Designing a nanobody against the catalytic subunit of molybdopterin synthase

The target is the catalytic subunit of a gammaproteobacterial molybdopterin synthase, an enzyme of molybdenum cofactor biosynthesis. The site combines a helix and its adjoining loop, which present lysines and aromatic side chains, with largely hydrophobic surfaces on nearby strands, loops and helices.

Target sequence: MISIQQADFDVAAEYAALRDADPGAGAIATFSGLVRDSGDLSGVTGLFLEHYPGMTEQVIQGLIDEASSRWDVRRVRVIHRVGALALCDQIVFVGVSSAHRGDAFAACQFIMDALKTSAPFWKKEQTEEGEHWVEQKASDVERTDAWS

Starting nanobody: QVQLVESGGGLVQAGGSLRLSCAASGFISGIVAMAWFRRAPGKEREFVAAIAFVRDSTYYADSVKGRFTISRDHAKNTVSLQMNSLRPEDTAVYYCAARQLGPDDDAYWDDTVYWGQGTRVTVSA

Folding the sequences together gives this model.
Amino acid sequence: MISIQQADFDVAAEYAALRDADPGAGAIATFSGLVRDSGDLSGVTGLFLEHYPGMTEQVIQGLIDEASSRWDVRRVRVIHRVGALALCDQIVFVGVSSAHRGDAFAACQFIMDALKTSAPFWKKEQTEEGEHWVEQKASDVERTDAWS
Amino acid sequence: QVQLVESGGGLVQAGGSLRLSCAASGFISGIVAMAWFRRAPGKEREFVAAIAFVRDSTYYADSVKGRFTISRDHAKNTVSLQMNSLRPEDTAVYYCAARQLGPDDDAYWDDTVYWGQGTRVTVSA
């Protein structure tokens, strides 16, 4: 149950698809990711996510398969938006049903965390003046070698 | 801040090979993926290849699959793109990109993307 799409989606319909006609489900865990204002004074009004159809779905299916091998997972629904997104827009929905609340939470969190690190989405920020590459504000300089 | 420096671009005949390198420096903690993009004259930038750091998982655009190989040198903080069987349509400026996670409690998509200045690859017929 994977959808990579530009259009918005209905969370209530996604929840119903997890719940309906499954008397073995004891818990549903969900995550919704939103576009928020980072507090950046650069005039950022949203973001643009580049998408690579086919490849992205295979990555996400692999994450779902791994979660299902680790936990007692009944149903999974993943919706991820791409393209132009405005502040407050929904980016992503991850929903998991299980017989057990612990498994529902763990699988949902695993899928959400793994999407952030593994899925091949690439950000380009949008501003009032149009799309362009925006240099990010420098953070505290700390030499931590993530490669060692 | 992360700085990315590309190298290895140049002129090569069709059928030849080049190896691009991208060195990452500065505050590199939390980088979770690096990628190559390219922009041909008169065209929009397009994805070429990426490597996700968790398991060194690699991804390729269909147009380069089987010809290009992205790899990571953990000791040197570099990502390389081996480009074999080059074609004139591979002519472009090649850009390195890095994706760095924000702090754990931040929004789902608060990642920072850093870009290199690009290195030019020209493939002659």

Every structure and binding outcome described here is a computational prediction, not a measurement. Residues are numbered sequentially along each chain, without an antibody numbering scheme. The starting nanobody, which meets the target through both its framework and its binding loops (CDR1, CDR2 and CDR3), serves as the current lead until a candidate ranks better.

1. The first candidate changes binder Ile28 to Thr in CDR1 and Val113 to Leu in CDR3. Ile28 has no steady contact with the target, whereas Val113 rests against target Trp122 and Lys123. The pair scores far below the current lead and is discarded. No reliable binding arrangement is predicted, so there are no new contacts to explain the loss, and neither mutation can be blamed alone.

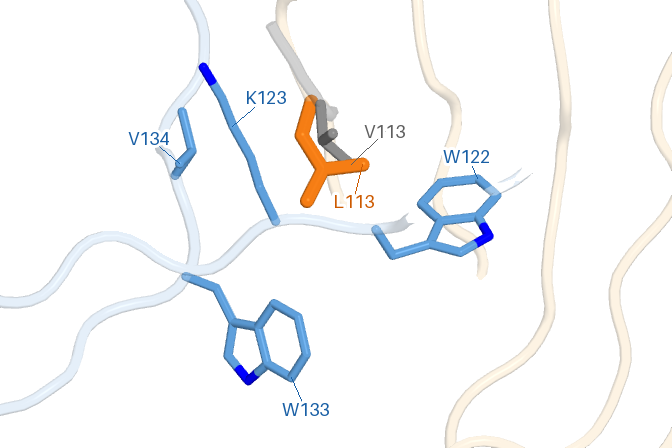
Binder Val113 to Leu is shown near target Trp122, Lys123 and Trp133, with the old side chain gray, the new one orange and target residues blue. Here and below, any dashes link polar atoms that lie close in one sampled model; the text goes by what most predictions agree on, which may be fewer bonds.

2. In CDR1, binder Ala33, which touches target Trp122, is changed to Ile. This mutation is expected to enhance affinity, and the candidate becomes the current lead. Ile33 still meets Trp122, but the binder shifts: its Asp111 gains a salt bridge to target Lys116, while its Ala107 leaves target Arg36. The larger hydrophobic side chain may fill the space beside the tryptophan better, although the shift could also contribute.

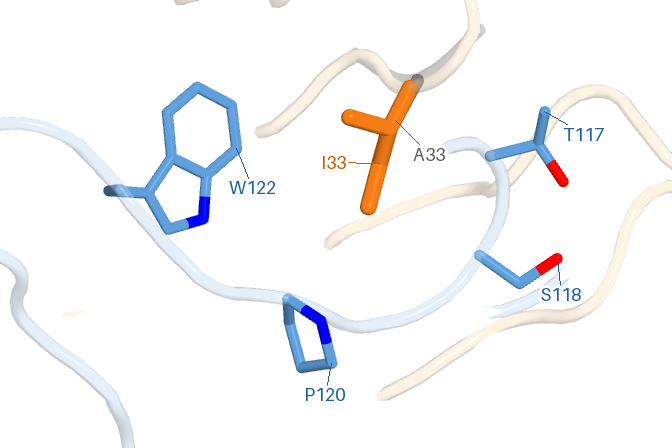
Binder Ala33 to Ile is shown near target Pro120 and Trp122, with the old binder superimposed on the new pose.

3. Two CDR3 mutations come together, Asp110 to Thr and Asp111 to Arg. Asp110 only grazes target Arg36 and Lys116, while Asp111 forms a salt bridge with Lys116. The candidate ranks far worse than the current lead and yields no dependable complex. Removing negative charge and adding positive charge beside these basic target residues is plausibly unfavorable, though the two effects are not separated.

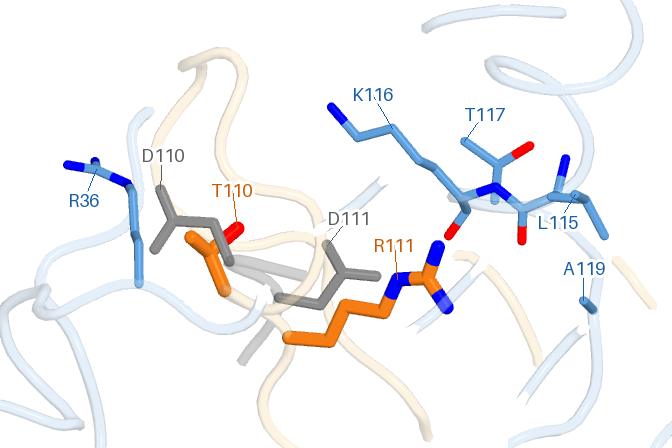
Binder Asp110 to Thr and Asp111 to Arg are shown with target Arg36, Lys116 and neighboring residues.

4. This candidate changes binder Val113 to Glu, at a position now lying against target Trp122. It scores level with the current lead and is not kept. Glu113 touches Trp122 and Lys123 and hydrogen bonds to the Lys123 backbone. As the pose adjusts, binder Arg45 also bonds to that backbone, and binder Arg39 pairs with target Glu125. The cost of stripping water from charged groups may offset these gains in this setting.

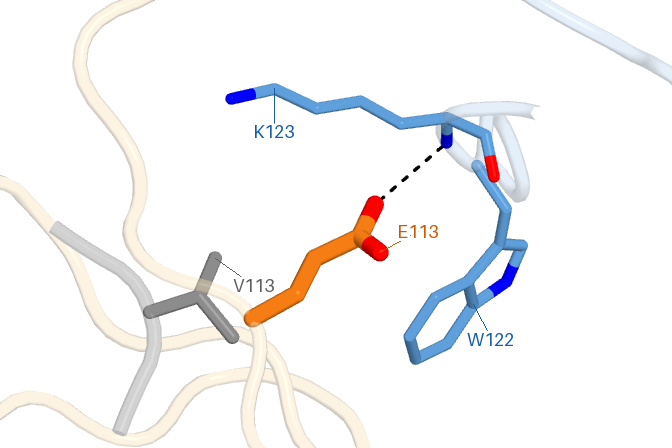
Binder Val113 to Glu is shown beside target Trp122 and Lys123.

5. Binder Gly102 to Pro restricts the CDR3 backbone at a position with no lasting target contact. Predicted affinity is essentially unchanged, so the current lead stands. Pro102 also stays clear of the target. Binder Ala107 regains target Arg36 while binder Asp111 loses its salt bridge to target Lys116, an exchange that may be about even.

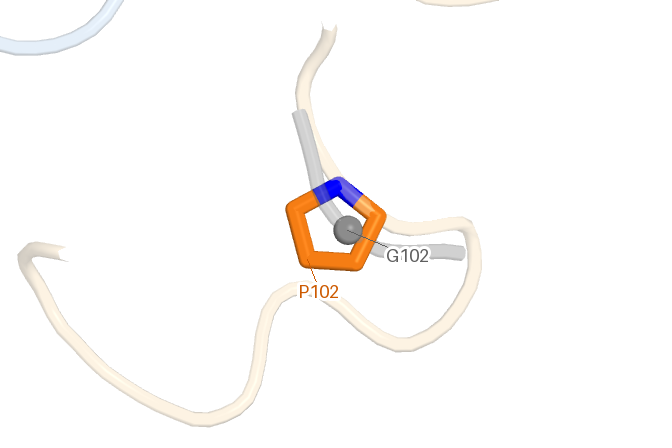
Binder Gly102 to Pro is shown with the old binder superimposed on the new pose and no target residue close enough to draw.

6. Binder Arg99 in CDR3 hydrogen bonds to the backbone of target Lys116, Ala119 and Phe121 and leans on Trp122. Changing Arg99 to Tyr is expected to reduce affinity sharply, and the mutation is dropped. No convincing bound structure emerges. Arginine can donate hydrogen bonds to several backbone carbonyls at once, a role that a tyrosine hydroxyl probably cannot fill.

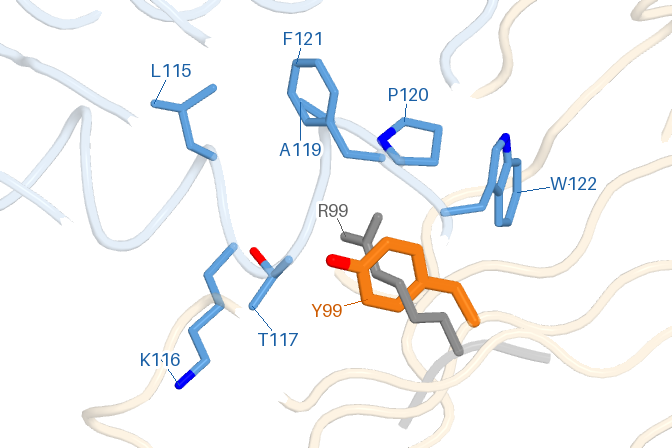
Binder Arg99 to Tyr is shown with target Lys116, Ala119, Phe121 and Trp122.

7. The mutation Asp105 to Glu lengthens a CDR3 side chain that forms a salt bridge with target Lys116. The candidate ranks alongside the current lead, which is retained. Glu105 instead makes a backbone hydrogen bond to Lys116. That lysine loses its bonds to binder Tyr108 and Asp111, while binder Val113 gains contact with target Lys123. The exact bonding pattern around Lys116 therefore appears adaptable.

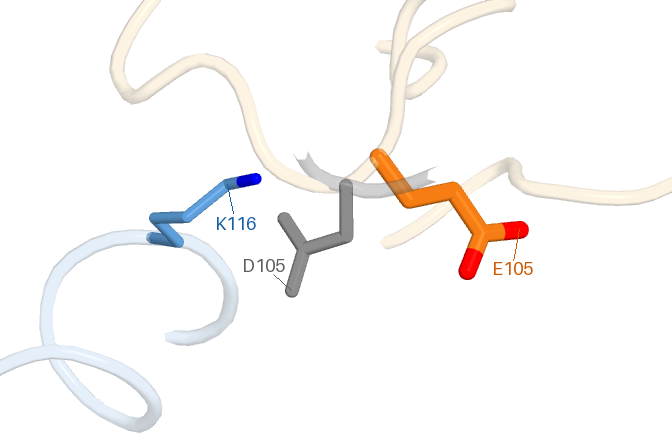
Binder Asp105 to Glu is shown beside target Lys116.

8. In CDR2, Ala52 to Leu is combined with Tyr59 to Arg. Ala52 brushes target Thr117 and Ser118, and Tyr59 lies on target Met55 and Val59. The result scores far below the current lead, with no trustworthy pose. Leucine may crowd the target, or arginine may be a poor substitute for an aromatic ring on a hydrophobic patch; either could account for the loss.

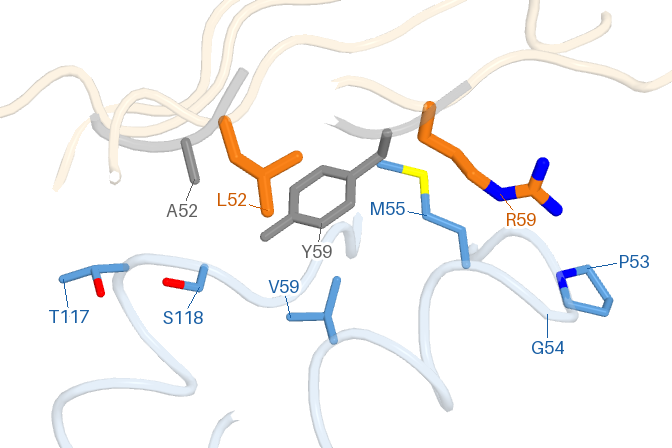
Binder Ala52 to Leu and Tyr59 to Arg are shown with target Met55, Val59, Thr117 and Ser118.

9. The next candidate carries Ala98 to Tyr and Asp105 to Gln, both in CDR3. Ala98 scarcely reaches target Trp122, and Asp105 pairs with target Lys116. It ranks worse than the current lead and is set aside. Tyr98 finds no steady partner, and Gln105 makes a backbone hydrogen bond in place of the salt bridge. Binder Tyr108 and Asp111 lose contacts with Lys116, although binder Asp104 gains a salt bridge to target Arg36. Added bulk, lost charge or both may unsettle the loop.

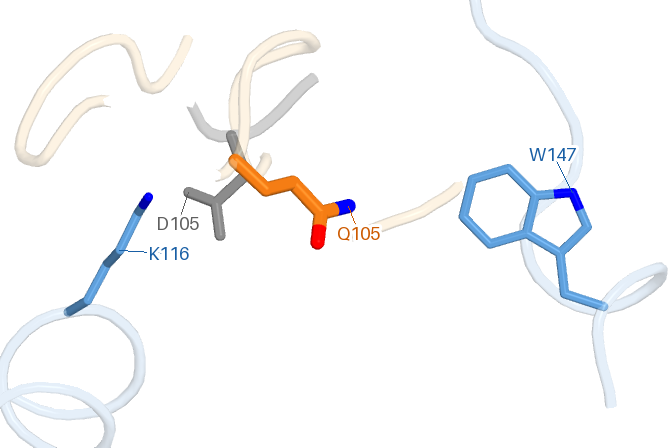
Binder Asp105 to Gln is shown near target Lys116 and Trp147, with the old binder superimposed on the new pose.

10. Here Ile33 to Trp in CDR1 accompanies Tyr108 to Val in CDR3. Ile33 contacts target Trp122, while Tyr108 nestles among target Phe31, Gly33, His80, Ile91, Val92 and Lys116 and hydrogen bonds to His80. Together the mutations are expected to reduce affinity greatly, and neither is kept. The binder can no longer be placed with confidence. Valine probably leaves the tyrosine's pocket underfilled, but an oversized Trp33 could also be responsible.

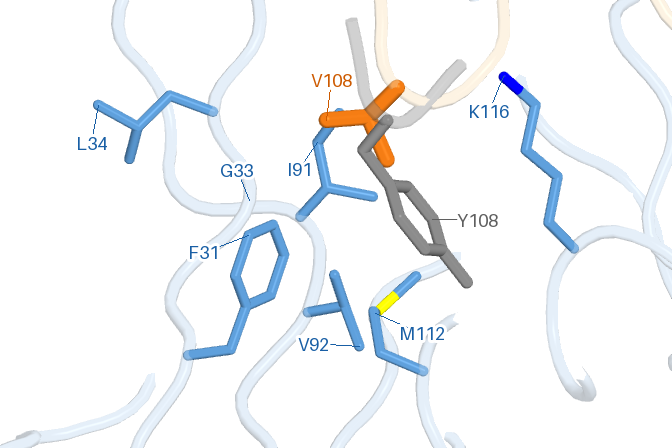
Binder Tyr108 to Val is shown among target Phe31, Gly33, Ile91, Val92 and Lys116.

11. Two CDR1 positions change, Ile28 to Thr and Ala35 to Met. Ile28 has no regular target partner, and Ala35 touches target Trp122. This candidate scores far above the current lead and replaces it, carrying both mutations forward. Met35 lies against Trp122 in a shifted pose, joined by binder Phe47, while binder Ile33, Ala97 and Arg99 leave that ring. Binder Ala61 and Asp62 now reach target Tyr52. Because Thr28 remains off the interface, the fit of the flexible methionine against the tryptophan is the likelier explanation, but it is not tested alone.

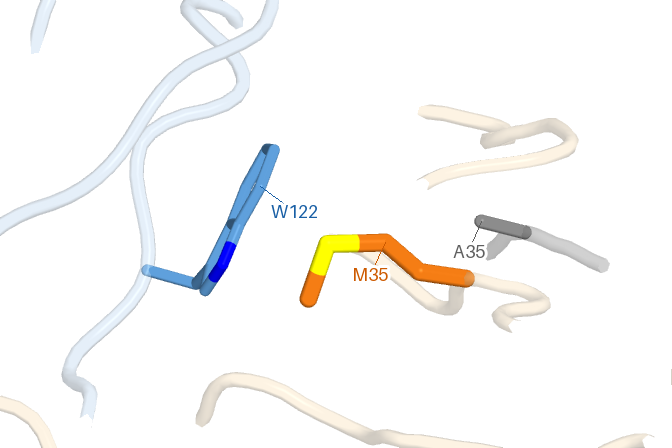
Binder Ala35 to Met is shown beside target Trp122.

12. Binder Val113 to Glu is tried on the new lead, where the valine touches target Lys123. The candidate ranks better and becomes the current lead. As in candidate 4, Glu113 contacts Trp122 and Lys123, it and binder Arg45 bond to the Lys123 backbone, and binder Arg39 pairs with target Glu125. Some contacts lapse, including that of Arg45 with target Trp133. A previously neutral mutation now helps, perhaps because the pose adopted in candidate 11 accommodates this polar network better.

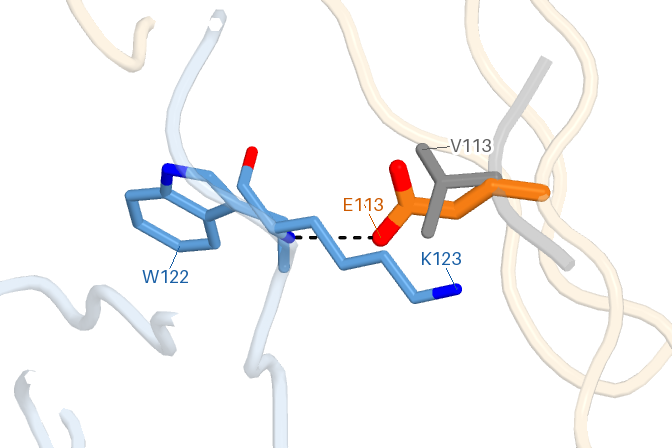
Binder Val113 to Glu is shown with target Trp122 and Lys123.

13. Binder Ala52 in CDR2, now resting on target Ser118, is changed to Val. The mutation is expected to reduce affinity, so alanine stays. Val52 still touches Ser118, but the binder moves: its Tyr59 leaves target Pro120, its Tyr108 loses a backbone hydrogen bond to target Lys116, and its Asp111 switches from Lys116 to target Lys123. There seems to be little room here, which would also fit the result with leucine in candidate 8.

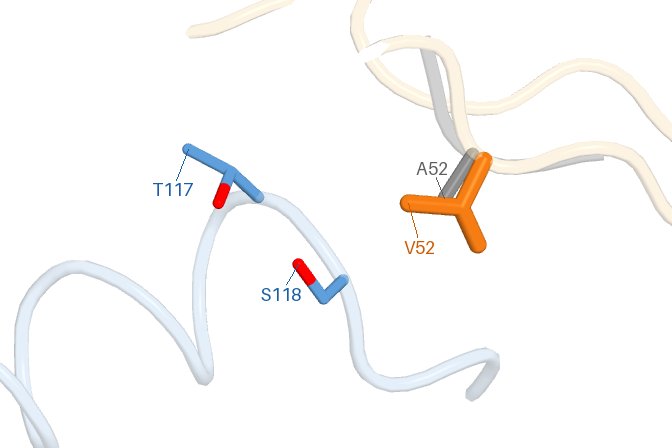
Binder Ala52 to Val is shown beside target Thr117 and Ser118.

14. In CDR3, Gly102 to Pro is paired with Asp110 to Asn. Gly102 has no stable target contact, whereas Asp110 now forms a salt bridge with target Lys116. The candidate scores about the same as the current lead and is not adopted. Pro102 stays away from the target, and Asn110 only skims Lys116. Binder Asp105 and Asp111 may supply enough negative charge to make the lost bridge dispensable.

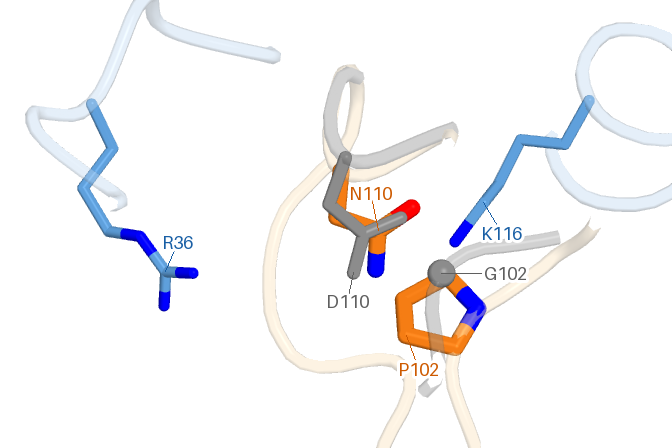
Binder Gly102 to Pro and Asp110 to Asn are shown with target Arg36 and Lys116.

15. Binder Ser57 to Tyr enlarges a CDR2 residue that makes no consistent target contact. The ranking is essentially unchanged, and serine is retained. Tyr57 makes only glancing contact with target Glu66, while binder Tyr108 loses its packing against target Lys116. The new ring probably lies too far toward the rim to matter.

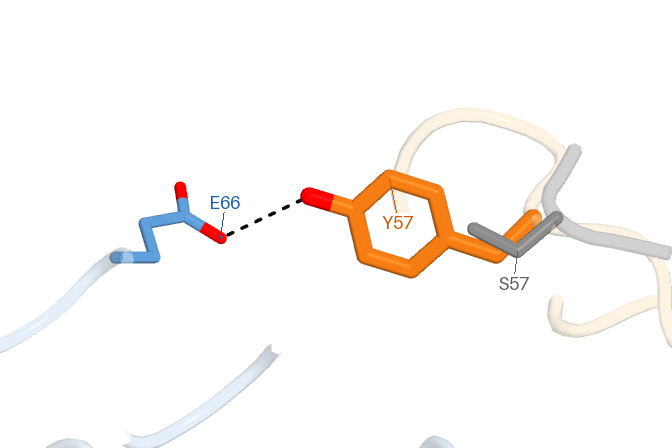
Binder Ser57 to Tyr is shown near target Glu66.

The best design overall is candidate 12, which carries Ile28 to Thr, Ala33 to Ile, Ala35 to Met and Val113 to Glu. It ranks far better than the starting nanobody, and its interface is predicted with confidence.

Final nanobody: QVQLVESGGGLVQAGGSLRLSCAASGFTSGIVIMMWFRRAPGKEREFVAAIAFVRDSTYYADSVKGRFTISRDHAKNTVSLQMNSLRPEDTAVYYCAARQLGPDDDAYWDDTEYWGQGTRVTVSA

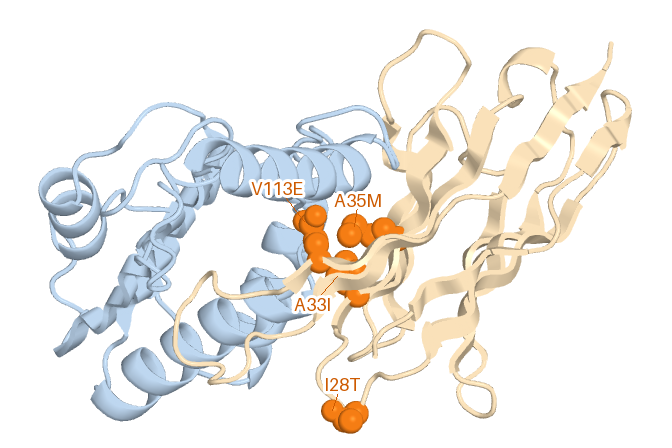
The final complex is shown with the target pale blue, the binder pale orange and the side chains that differ from the start as orange spheres.

The predictions favor a binder that surrounds target Trp122 with hydrophobic side chains, here Met35, Phe37 and Phe47, and places Ile33 against target Pro120. They favor arginine at binder position 99 to bond with the target backbone. The modelled interface also relies on aromatic residues: binder Tyr108 in the pocket by target Phe31 and His80, Trp109 on target Leu47, Leu49 and Phe121, and Tyr59 on target Met55 and Val59, though none is tested singly.

Around this core, the predictions favor an acidic CDR3 facing target Arg36 and Lys116 and, once Thr28 and Met35 are present, glutamate at binder position 113 beside target Lys123. They disfavor enlarging binder Ala52 or replacing Arg99 with tyrosine, and paired mutations warn against shrinking Tyr108 or placing arginine at position 59 or 111. The changes tried at peripheral binder positions 57 and 102 offer no predicted gain.